Redesigning an antibody Fv against the sulfite reductase hemoprotein beta-component

The target was the sulfite reductase (NADPH) hemoprotein beta-component from Gammaproteobacteria, possibly a single domain of it.

Target sequence: MWQSHVAEVGLVGKAPDRYNLHLGGNKEGTRVPKMYKENISSAQILEELDLLVEQWSQDRKADEAFGDFVIRAGVVPEVLVSKRDFHA

Starting antibody Fv, heavy and light chains: VH: EVQLVESGGGLVQPGGSLRLSCAASGFTDDIYRLHWVRQAPGKGLEWVAATISTYGPTTYADSVKGRFTISADTSKNTAYLQMNSLRAEDTAVYYCARTTILAEDREPYWGQGTLVTVSS VL: DIQMTQSPSSLSASVGDRVTITCRASQSVRSFFAWYQQKPGKAPKLLIYSADDLESGVPSRFSGSRSGTDFTLTISSLQPEDFATYYCQQSRLRLTFGQGTKVEIK

Co-folded model of the target and the binder:
Amino acid sequence: MWQSHVAEVGLVGKAPDRYNLHLGGNKEGTRVPKMYKENISSAQILEELDLLVEQWSQDRKADEAFGDFVIRAGVVPEVLVSKRDFHA
Amino acid sequence: EVQLVESGGGLVQPGGSLRLSCAASGFTDDIYRLHWVRQAPGKGLEWVAATISTYGPTTYADSVKGRFTISADTSKNTAYLQMNSLRAEDTAVYYCARTTILAEDREPYWGQGTLVTVSS
Amino acid sequence: DIQMTQSPSSLSASVGDRVTITCRASQSVRSFFAWYQQKPGKAPKLLIYSADDLESGVPSRFSGSRSGTDFTLTISSLQPEDFATYYCQQSRLRLTFGQGTKVEIK
Repeated sequence: MWQSHVAEVGLVGKAPDRYNLHLGGNKEGTRVPKMYKENISSAQILEELDLLVEQWSQDRKADEAFGDFVIRAGVVPEVLVSKRDFHA
Repeated sequence: EVQLVESGGGLVQPGGSLRLSCAASGFTDDIYRLHWVRQAPGKGLEWVAATISTYGPTTYADSVKGRFTISADTSKNTAYLQMNSLRAEDTAVYYCARTTILAEDREPYWGQGTLVTVSS
Repeated sequence: DIQMTQSPSSLSASVGDRVTITCRASQSVRSFFAWYQQKPGKAPKLLIYSADDLESGVPSRFSGSRSGTDFTLTISSLQPEDFATYYCQQSRLRLTFGQGTKVEIK
């Protein structure tokens, strides 16, 4: 799993100026980004991120990363990469 | 520390082409906007083009649309501005600037600039 | 595009003067707004971000304020190193800049 799959935000190109926007990953790679919006333009991506970053800025807990915030706020569900340590 | 270094400026004739580079070092963010901003001699700052990371959306000012293309090479941590069909009004110092998308403080980090002169 | 109308285009002032520069956005940019200082041959230097937050290392004589789509940069007591050109900038949609305000010695 490389940088684009483990990043807090992922963009997947579908067509000229059409992308799927994925949110909710983390830099550690233990949580993958989940598709949030499908087939949106570059302008729409910027508007969505602008809104979410503002909400994060207003409502974030101390040291809460953007990827963690969108999970806590219910914007996207959490999707874990590995579950080996559930009983540890 | 973080650093942006532009290169590739020079003298070129009208109708010619030039490719600018913006090499980044020290940045840790996974998603960012990379901008090209220019300043003609004695004039103000004019936004030219931007991209989100290396594969993301690209946007261009109307004055350069169809003539300029942003690209990037992730393995070299370098963005490029391919400038074609250059005109005298494209003469300017070109800066690259990089903003962190996932930050409350969205201050751009600026390079030092590279001069492009379009003249006969 | 969001237009940034900056005024005045230039002003002359003496050391110690209070200087006010204004910028109006053509539509709401919320707090995605900054003020920059630029000296000849140098890249712009950030002074104020998020409309009214002072950048680290910038003297407290600089301040910013917002009222709706109107933004103000104030220098409370102008110093010799403050003679420069100042730009407002919005970053909500693309980056767009005011045309600049040149602050010169009277």

Every structure and every verdict on binding described here was computed, not measured at the bench. Residues are numbered sequentially along each chain.

The first design put phenylalanine in place of heavy-chain Arg106 and arginine in place of light-chain Phe32. Its predicted affinity was lower than that of the baseline, the starting antibody, which therefore stayed in place. Arg106, in the third heavy-chain CDR loop, had only grazed the target's Val53, and Phe32, in the first light-chain loop, had only grazed Asp50. The new side chains could not be placed with confidence. Removing a positive charge near a target helix that carries Asp50 and Glu54 may have hurt, but the pair was never separated.

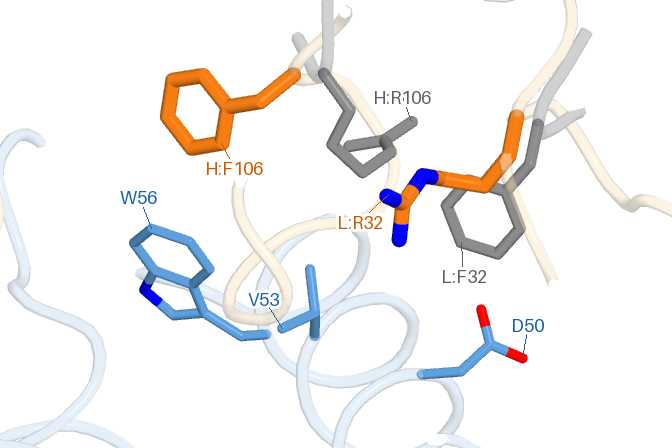
Light-chain Phe32 to arginine and heavy-chain Arg106 to phenylalanine, laid onto the baseline's pose, with old side chains gray, new ones orange and target residues Asp50, Val53 and Trp56 blue. Dashes in these pictures mark polar contacts in a single prediction; some don't hold up in repeat predictions, and the text doesn't count them.

The second design carried leucine in place of heavy-chain Tyr55, together with phenylalanine in place of heavy-chain Arg106. It came out behind in the prediction, and the baseline was kept. Tyr55, in the second heavy-chain loop, had no lasting contact with the target, so there was little there to lose. Arg106 again gave up its charge beside the acidic helix, which is the likelier cost, although the modelled position of neither new residue was reliable.

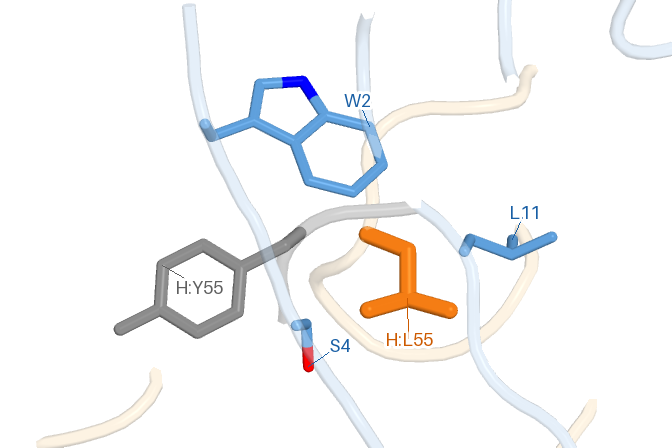
Leucine in place of heavy-chain Tyr55, with target residues Trp2, Ser4 and Leu11.

In the third design, valine stood in place of heavy-chain Pro57 and arginine in place of light-chain Phe32. The pair was predicted to destabilize the complex, and the baseline did not change. Pro57, in the second heavy-chain loop, had rested against the target's Leu11, Tyr19 and Ser42, while Phe32 made only its slight contact with Asp50. Valine is also nonpolar, but it has a different shape and lacks proline's rigid ring, so it may have filled that surface less well. The model gave no dependable view of the new contacts.

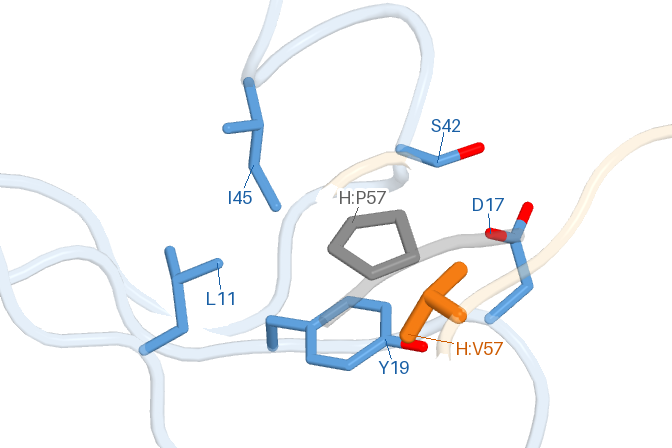
Valine in place of heavy-chain Pro57, laid onto the baseline's pose, with target residues Leu11, Asp17, Tyr19, Ser42 and Ile45.

The fourth design had leucine in place of heavy-chain Asp30 and proline in place of heavy-chain Gly56. The predicted effect was negative, leaving the baseline as it was. Asp30, in the first heavy-chain loop, had lightly met the target's Lys27, and Gly56, in the second, had lightly met Leu11 and Tyr19. Glycine has no side chain, so one possible reason is that there was little room for anything larger at position 56. The predicted placement of both replacements was uncertain.

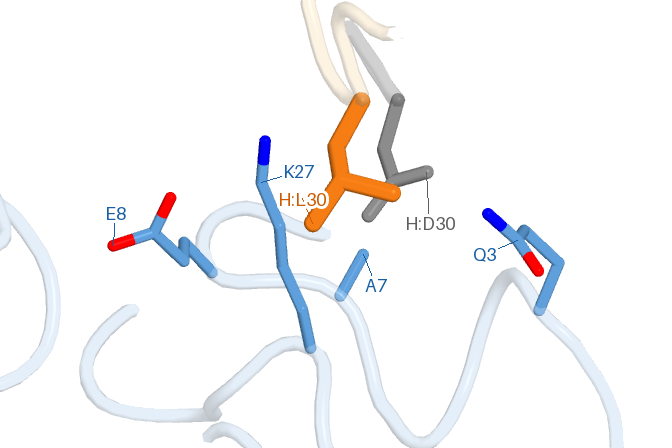
Leucine in place of heavy-chain Asp30, laid onto the baseline's pose, with target residues Gln3, Ala7, Glu8 and Lys27.

The fifth design used tryptophan in place of heavy-chain Thr59 and phenylalanine in place of heavy-chain Leu102. Predicted binding was reduced, so neither edit was carried forward. Thr59, in the second heavy-chain loop, had made a minor contact with the target's Ser42. Leu102, in the third, was more deeply involved, lying against Glu8, Val9 and Phe66. Both new side chains are larger than the ones they replaced, and the added bulk may have been hard to accommodate, though their contacts could not be read with confidence.

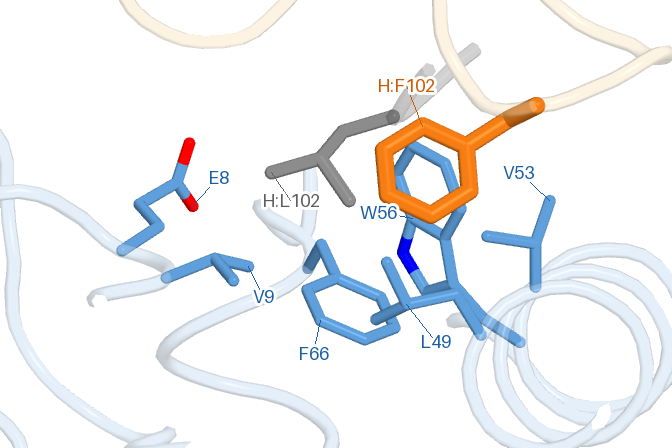
Phenylalanine in place of heavy-chain Leu102, laid onto the baseline's pose, with target residues Glu8, Val9, Leu49, Val53, Trp56 and Phe66.

For the sixth design, serine was placed at heavy-chain Gly56 and histidine at light-chain Phe32. Predicted affinity was lower, and the baseline stood. Gly56 had touched the target's Leu11 and Tyr19 lightly, and Phe32 had done the same with Asp50. Even serine, a small residue, adds a side chain where glycine had none, which may again have been unwelcome. Neither new contact was resolved well enough to show which edit mattered more.

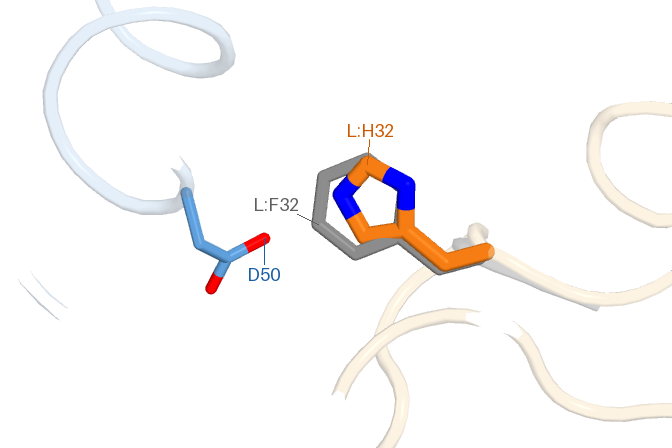
Histidine in place of light-chain Phe32, laid onto the baseline's pose, with target residue Asp50.

The seventh design paired tyrosine in place of heavy-chain Leu102 with lysine in place of light-chain Arg92. It fell behind the baseline in the prediction and was set aside. Leu102 had been in contact with the target's Glu8, Val9 and Phe66, while Arg92, in the third light-chain loop, had formed a salt bridge with Asp50. Lysine keeps the positive charge, so loss of charge cannot account for the result. Tyrosine's greater size and polar hydroxyl may have suited the Leu102 site poorly, but the pose was too uncertain to confirm this.

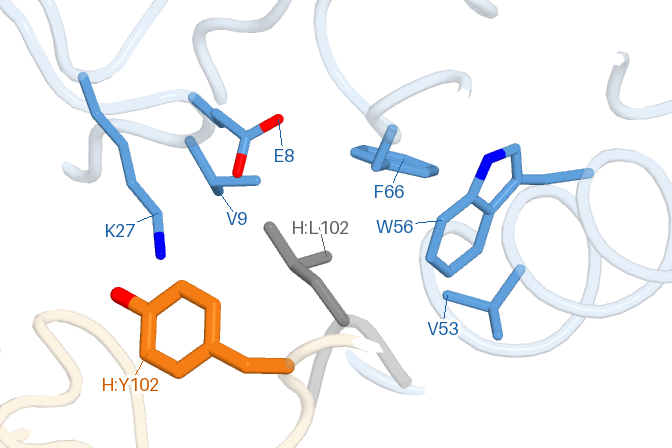
Tyrosine in place of heavy-chain Leu102, laid onto the baseline's pose, with target residues Glu8, Val9, Lys27, Val53, Trp56 and Phe66.

The eighth design held glutamate in place of heavy-chain Asp30 and methionine in place of light-chain Arg30. These edits were predicted to destabilize the complex, and the baseline remained. Asp30 had touched the target's Lys27 only slightly, and glutamate would keep its negative charge. Arg30, in the first light-chain loop, had both packed against Glu54 and formed a salt bridge with it. Methionine is uncharged and cannot make that bridge, a probable reason for the decline, even though the new arrangement was not confidently modelled.

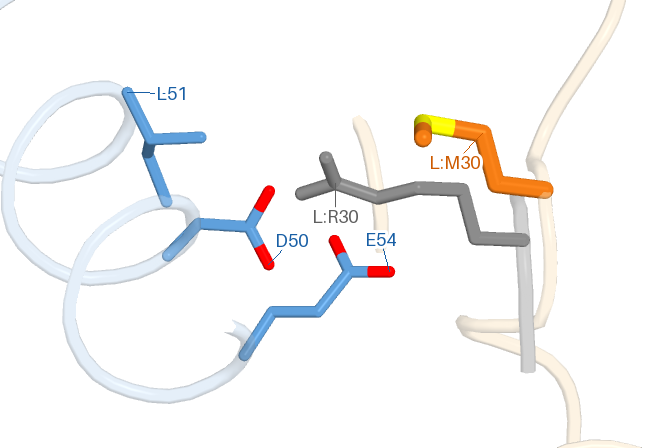
Methionine in place of light-chain Arg30, laid onto the baseline's pose, with target residues Asp50, Leu51 and Glu54.

The ninth design introduced tyrosine in place of heavy-chain Asp29 and threonine in place of light-chain Arg92. The predicted effect was negative, and the baseline was retained. Asp29, in the first heavy-chain loop, had brushed the target's Lys27, whereas Arg92 had held a salt bridge with Asp50. Threonine carries no charge, so the loss of that bridge may explain the result. The two edits were not tested apart, and their predicted contacts were unreliable.

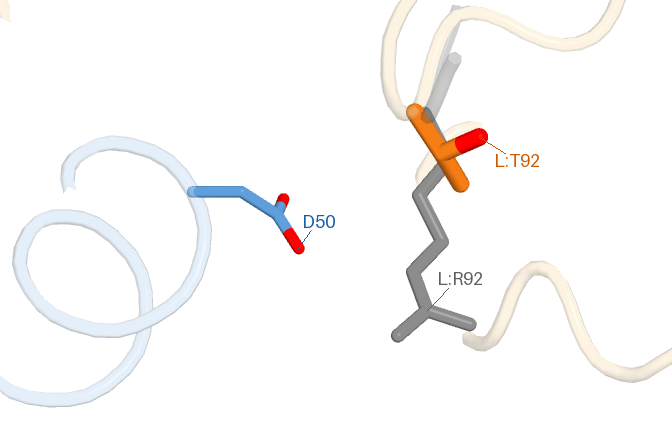
Threonine in place of light-chain Arg92, laid onto the baseline's pose, with target residue Asp50.

The tenth design had valine in place of heavy-chain Ile52 and threonine in place of heavy-chain Ala103. Predicted binding was reduced, and the baseline stayed the same. Ile52, in the second heavy-chain loop, had packed against the target's Leu46, while Ala103, in the third, had made faint contact with Val53 and Trp56. Valine is smaller than isoleucine and may have offered Leu46 less nonpolar surface. No trustworthy pose was available to test that idea.

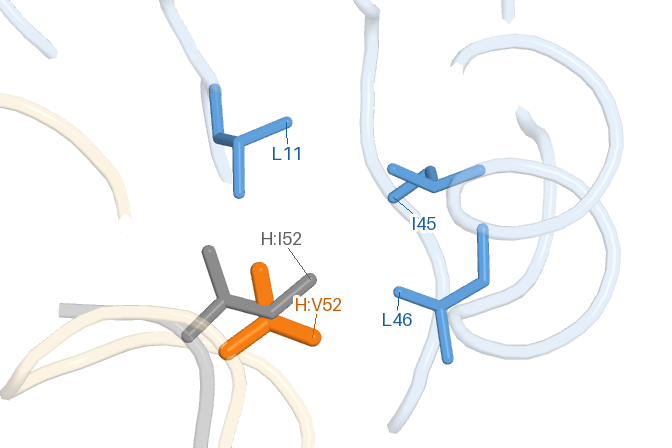
Valine in place of heavy-chain Ile52, with target residues Leu11, Ile45 and Leu46.

The eleventh design placed leucine at heavy-chain Ile52 and glutamate at heavy-chain Leu102. Its predicted affinity was lower, so the baseline was not replaced. Ile52 had rested on the target's Leu46, and Leu102 on Glu8, Val9 and Phe66. Glutamate brings a negative charge close to the target's own Glu8 and to two nonpolar residues, a poor match that may account for the drop. The contacts of both new residues remained unclear.

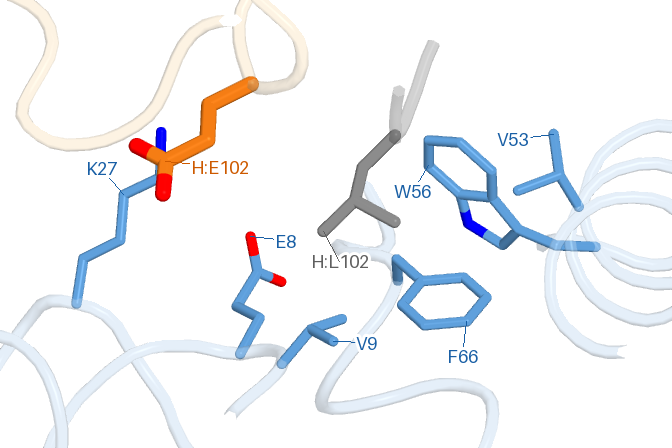
Glutamate in place of heavy-chain Leu102, laid onto the baseline's pose, with target residues Glu8, Val9, Lys27, Val53, Trp56 and Phe66.

The twelfth design combined glutamate in place of heavy-chain Asp30 with serine in place of light-chain Arg30. It came out behind in the prediction, and the baseline held. Asp30's contact with the target's Lys27 had been slight, while Arg30 had bridged and packed against Glu54. Serine is short and neutral, and nothing else in this design made up for the lost positive charge, which may have been the main cost. The modelled pose was too doubtful to say more.

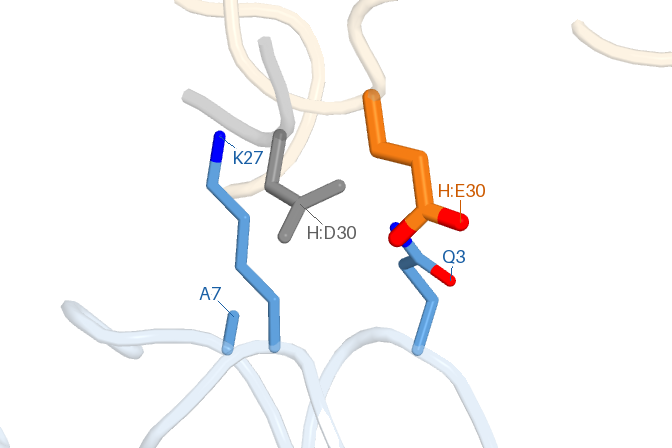
Glutamate in place of heavy-chain Asp30, laid onto the baseline's pose, with target residues Gln3, Ala7 and Lys27.

The thirteenth design had leucine in place of heavy-chain Arg33 and leucine in place of heavy-chain Ile52. Predicted binding was improved, and both edits were carried forward into a new baseline. Arg33, in the first heavy-chain loop, had packed against the target's Leu46, and Leu33 did the same. Leu52 touched Leu11, Ile45 and Leu46 only lightly, a looser hold than Ile52 had on Leu46, but the unedited Tyr55 now packed against Leu11. An uncharged side chain at position 33 may simply be a better match for Leu46, though the two edits were not tested separately.

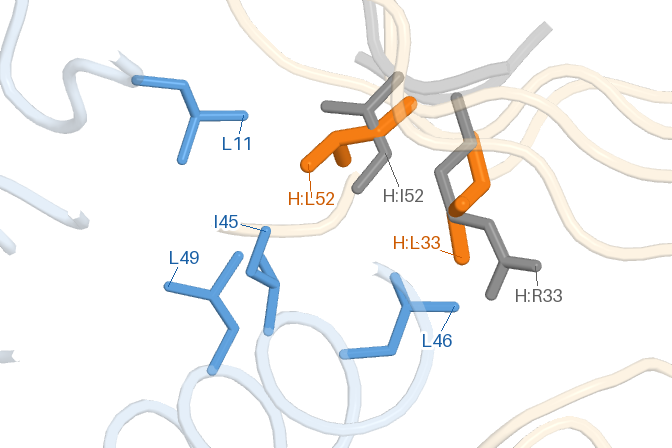
Leucine in place of heavy-chain Ile52 and of heavy-chain Arg33, with target residues Leu11, Ile45, Leu46 and Leu49.

The fourteenth design put serine in place of light-chain Arg30 and arginine in place of light-chain Phe32. The pair was predicted to stabilize the complex, and it became the baseline. Ser30 replaced Arg30's salt bridge to the target's Glu54 with a hydrogen bond, and Arg32 lightly touched Val53, Trp56 and Ser57. Heavy-chain Thr59 and light-chain Leu93 gained packing on Leu46. Against this, heavy-chain Ile101 lost its packing on Leu49, Glu104 its packing on Ser57, and Arg106 a salt bridge with Asp50. With gains and losses so mixed, the contacts do not fully explain the result; the positive charge kept within the loop, now at position 32, may have helped.

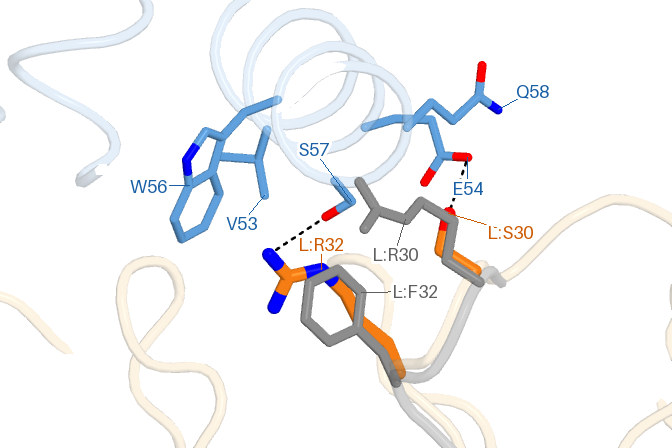
Serine in place of light-chain Arg30 and arginine in place of light-chain Phe32, with the old binder laid onto the new pose and target residues Val53, Glu54, Trp56, Ser57 and Gln58.

The fifteenth design carried leucine in place of heavy-chain Tyr55 and aspartate in place of heavy-chain Glu104. Its predicted affinity was higher, and both edits joined the baseline. Leu55 kept the packing on the target's Leu11 that Tyr55 had made. Asp104, in the third heavy-chain loop, kept Glu104's salt bridge with Arg60 and added a hydrogen bond with Ser57. That extra bond is a plausible source of the gain, but the edits came together and the credit cannot be divided.

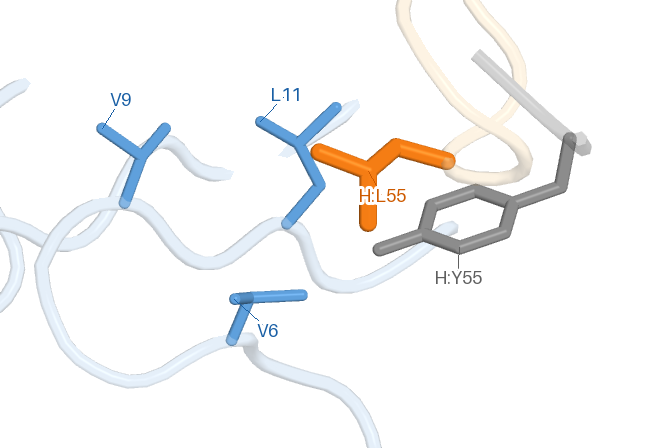
Leucine in place of heavy-chain Tyr55, with target residues Val6, Val9 and Leu11.

This fifteenth design was the best overall, with predicted binding far better than that of the starting antibody and an interface modelled with moderate confidence. It differed from the start by leucine at heavy-chain positions 33, 52 and 55, aspartate at heavy-chain 104, serine at light-chain 30 and arginine at light-chain 32.

Final antibody Fv, heavy and light chains: VH: EVQLVESGGGLVQPGGSLRLSCAASGFTDDIYLLHWVRQAPGKGLEWVAATLSTLGPTTYADSVKGRFTISADTSKNTAYLQMNSLRAEDTAVYYCARTTILADDREPYWGQGTLVTVSS VL: DIQMTQSPSSLSASVGDRVTITCRASQSVSSRFAWYQQKPGKAPKLLIYSADDLESGVPSRFSGSRSGTDFTLTISSLQPEDFATYYCQQSRLRLTFGQGTKVEIK

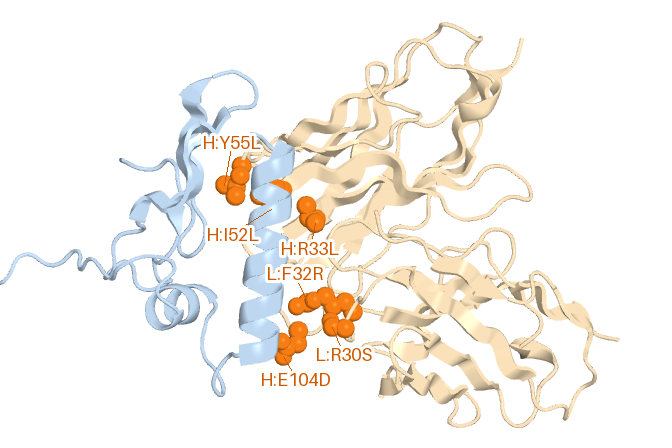
The whole final complex, with the target pale blue, the binder pale orange and the side chains that differ from the start shown as orange spheres.

For this target, the predictions favored nonpolar side chains over the surface formed by Leu11, Ile45 and Leu46. In the final model, heavy-chain Leu52, Leu55 and Pro57 and light-chain Leu93 all packed there. Leucine at 52 or 55 appeared in both weaker and stronger pairs, so neither is a remedy by itself. Heavy-chain Leu102, against Glu8 and Phe66, looked best left alone: phenylalanine, tyrosine and glutamate all fared worse there, though always beside a second edit.

Around Asp50 and Glu54 the predictions favored positive charge. Light-chain Arg92 and Arg32 and heavy-chain Arg106 all formed salt bridges there in the final model. Serine at light-chain 30 did well only when arginine arrived at 32, so a charge given up in this region is best replaced nearby. Near the target's Arg60, an acidic residue at heavy-chain 104 was the suitable choice.

The predictions gave reason to avoid adding a side chain at heavy-chain Gly56, whose backbone hydrogen-bonded to Tyr19 in the final model, and to be wary of replacing Pro57 or heavy-chain Asp30. Even glutamate, with the same charge as Asp30, appeared only in weaker designs. Each of these edits was tried with a partner, so these cautions remain tentative.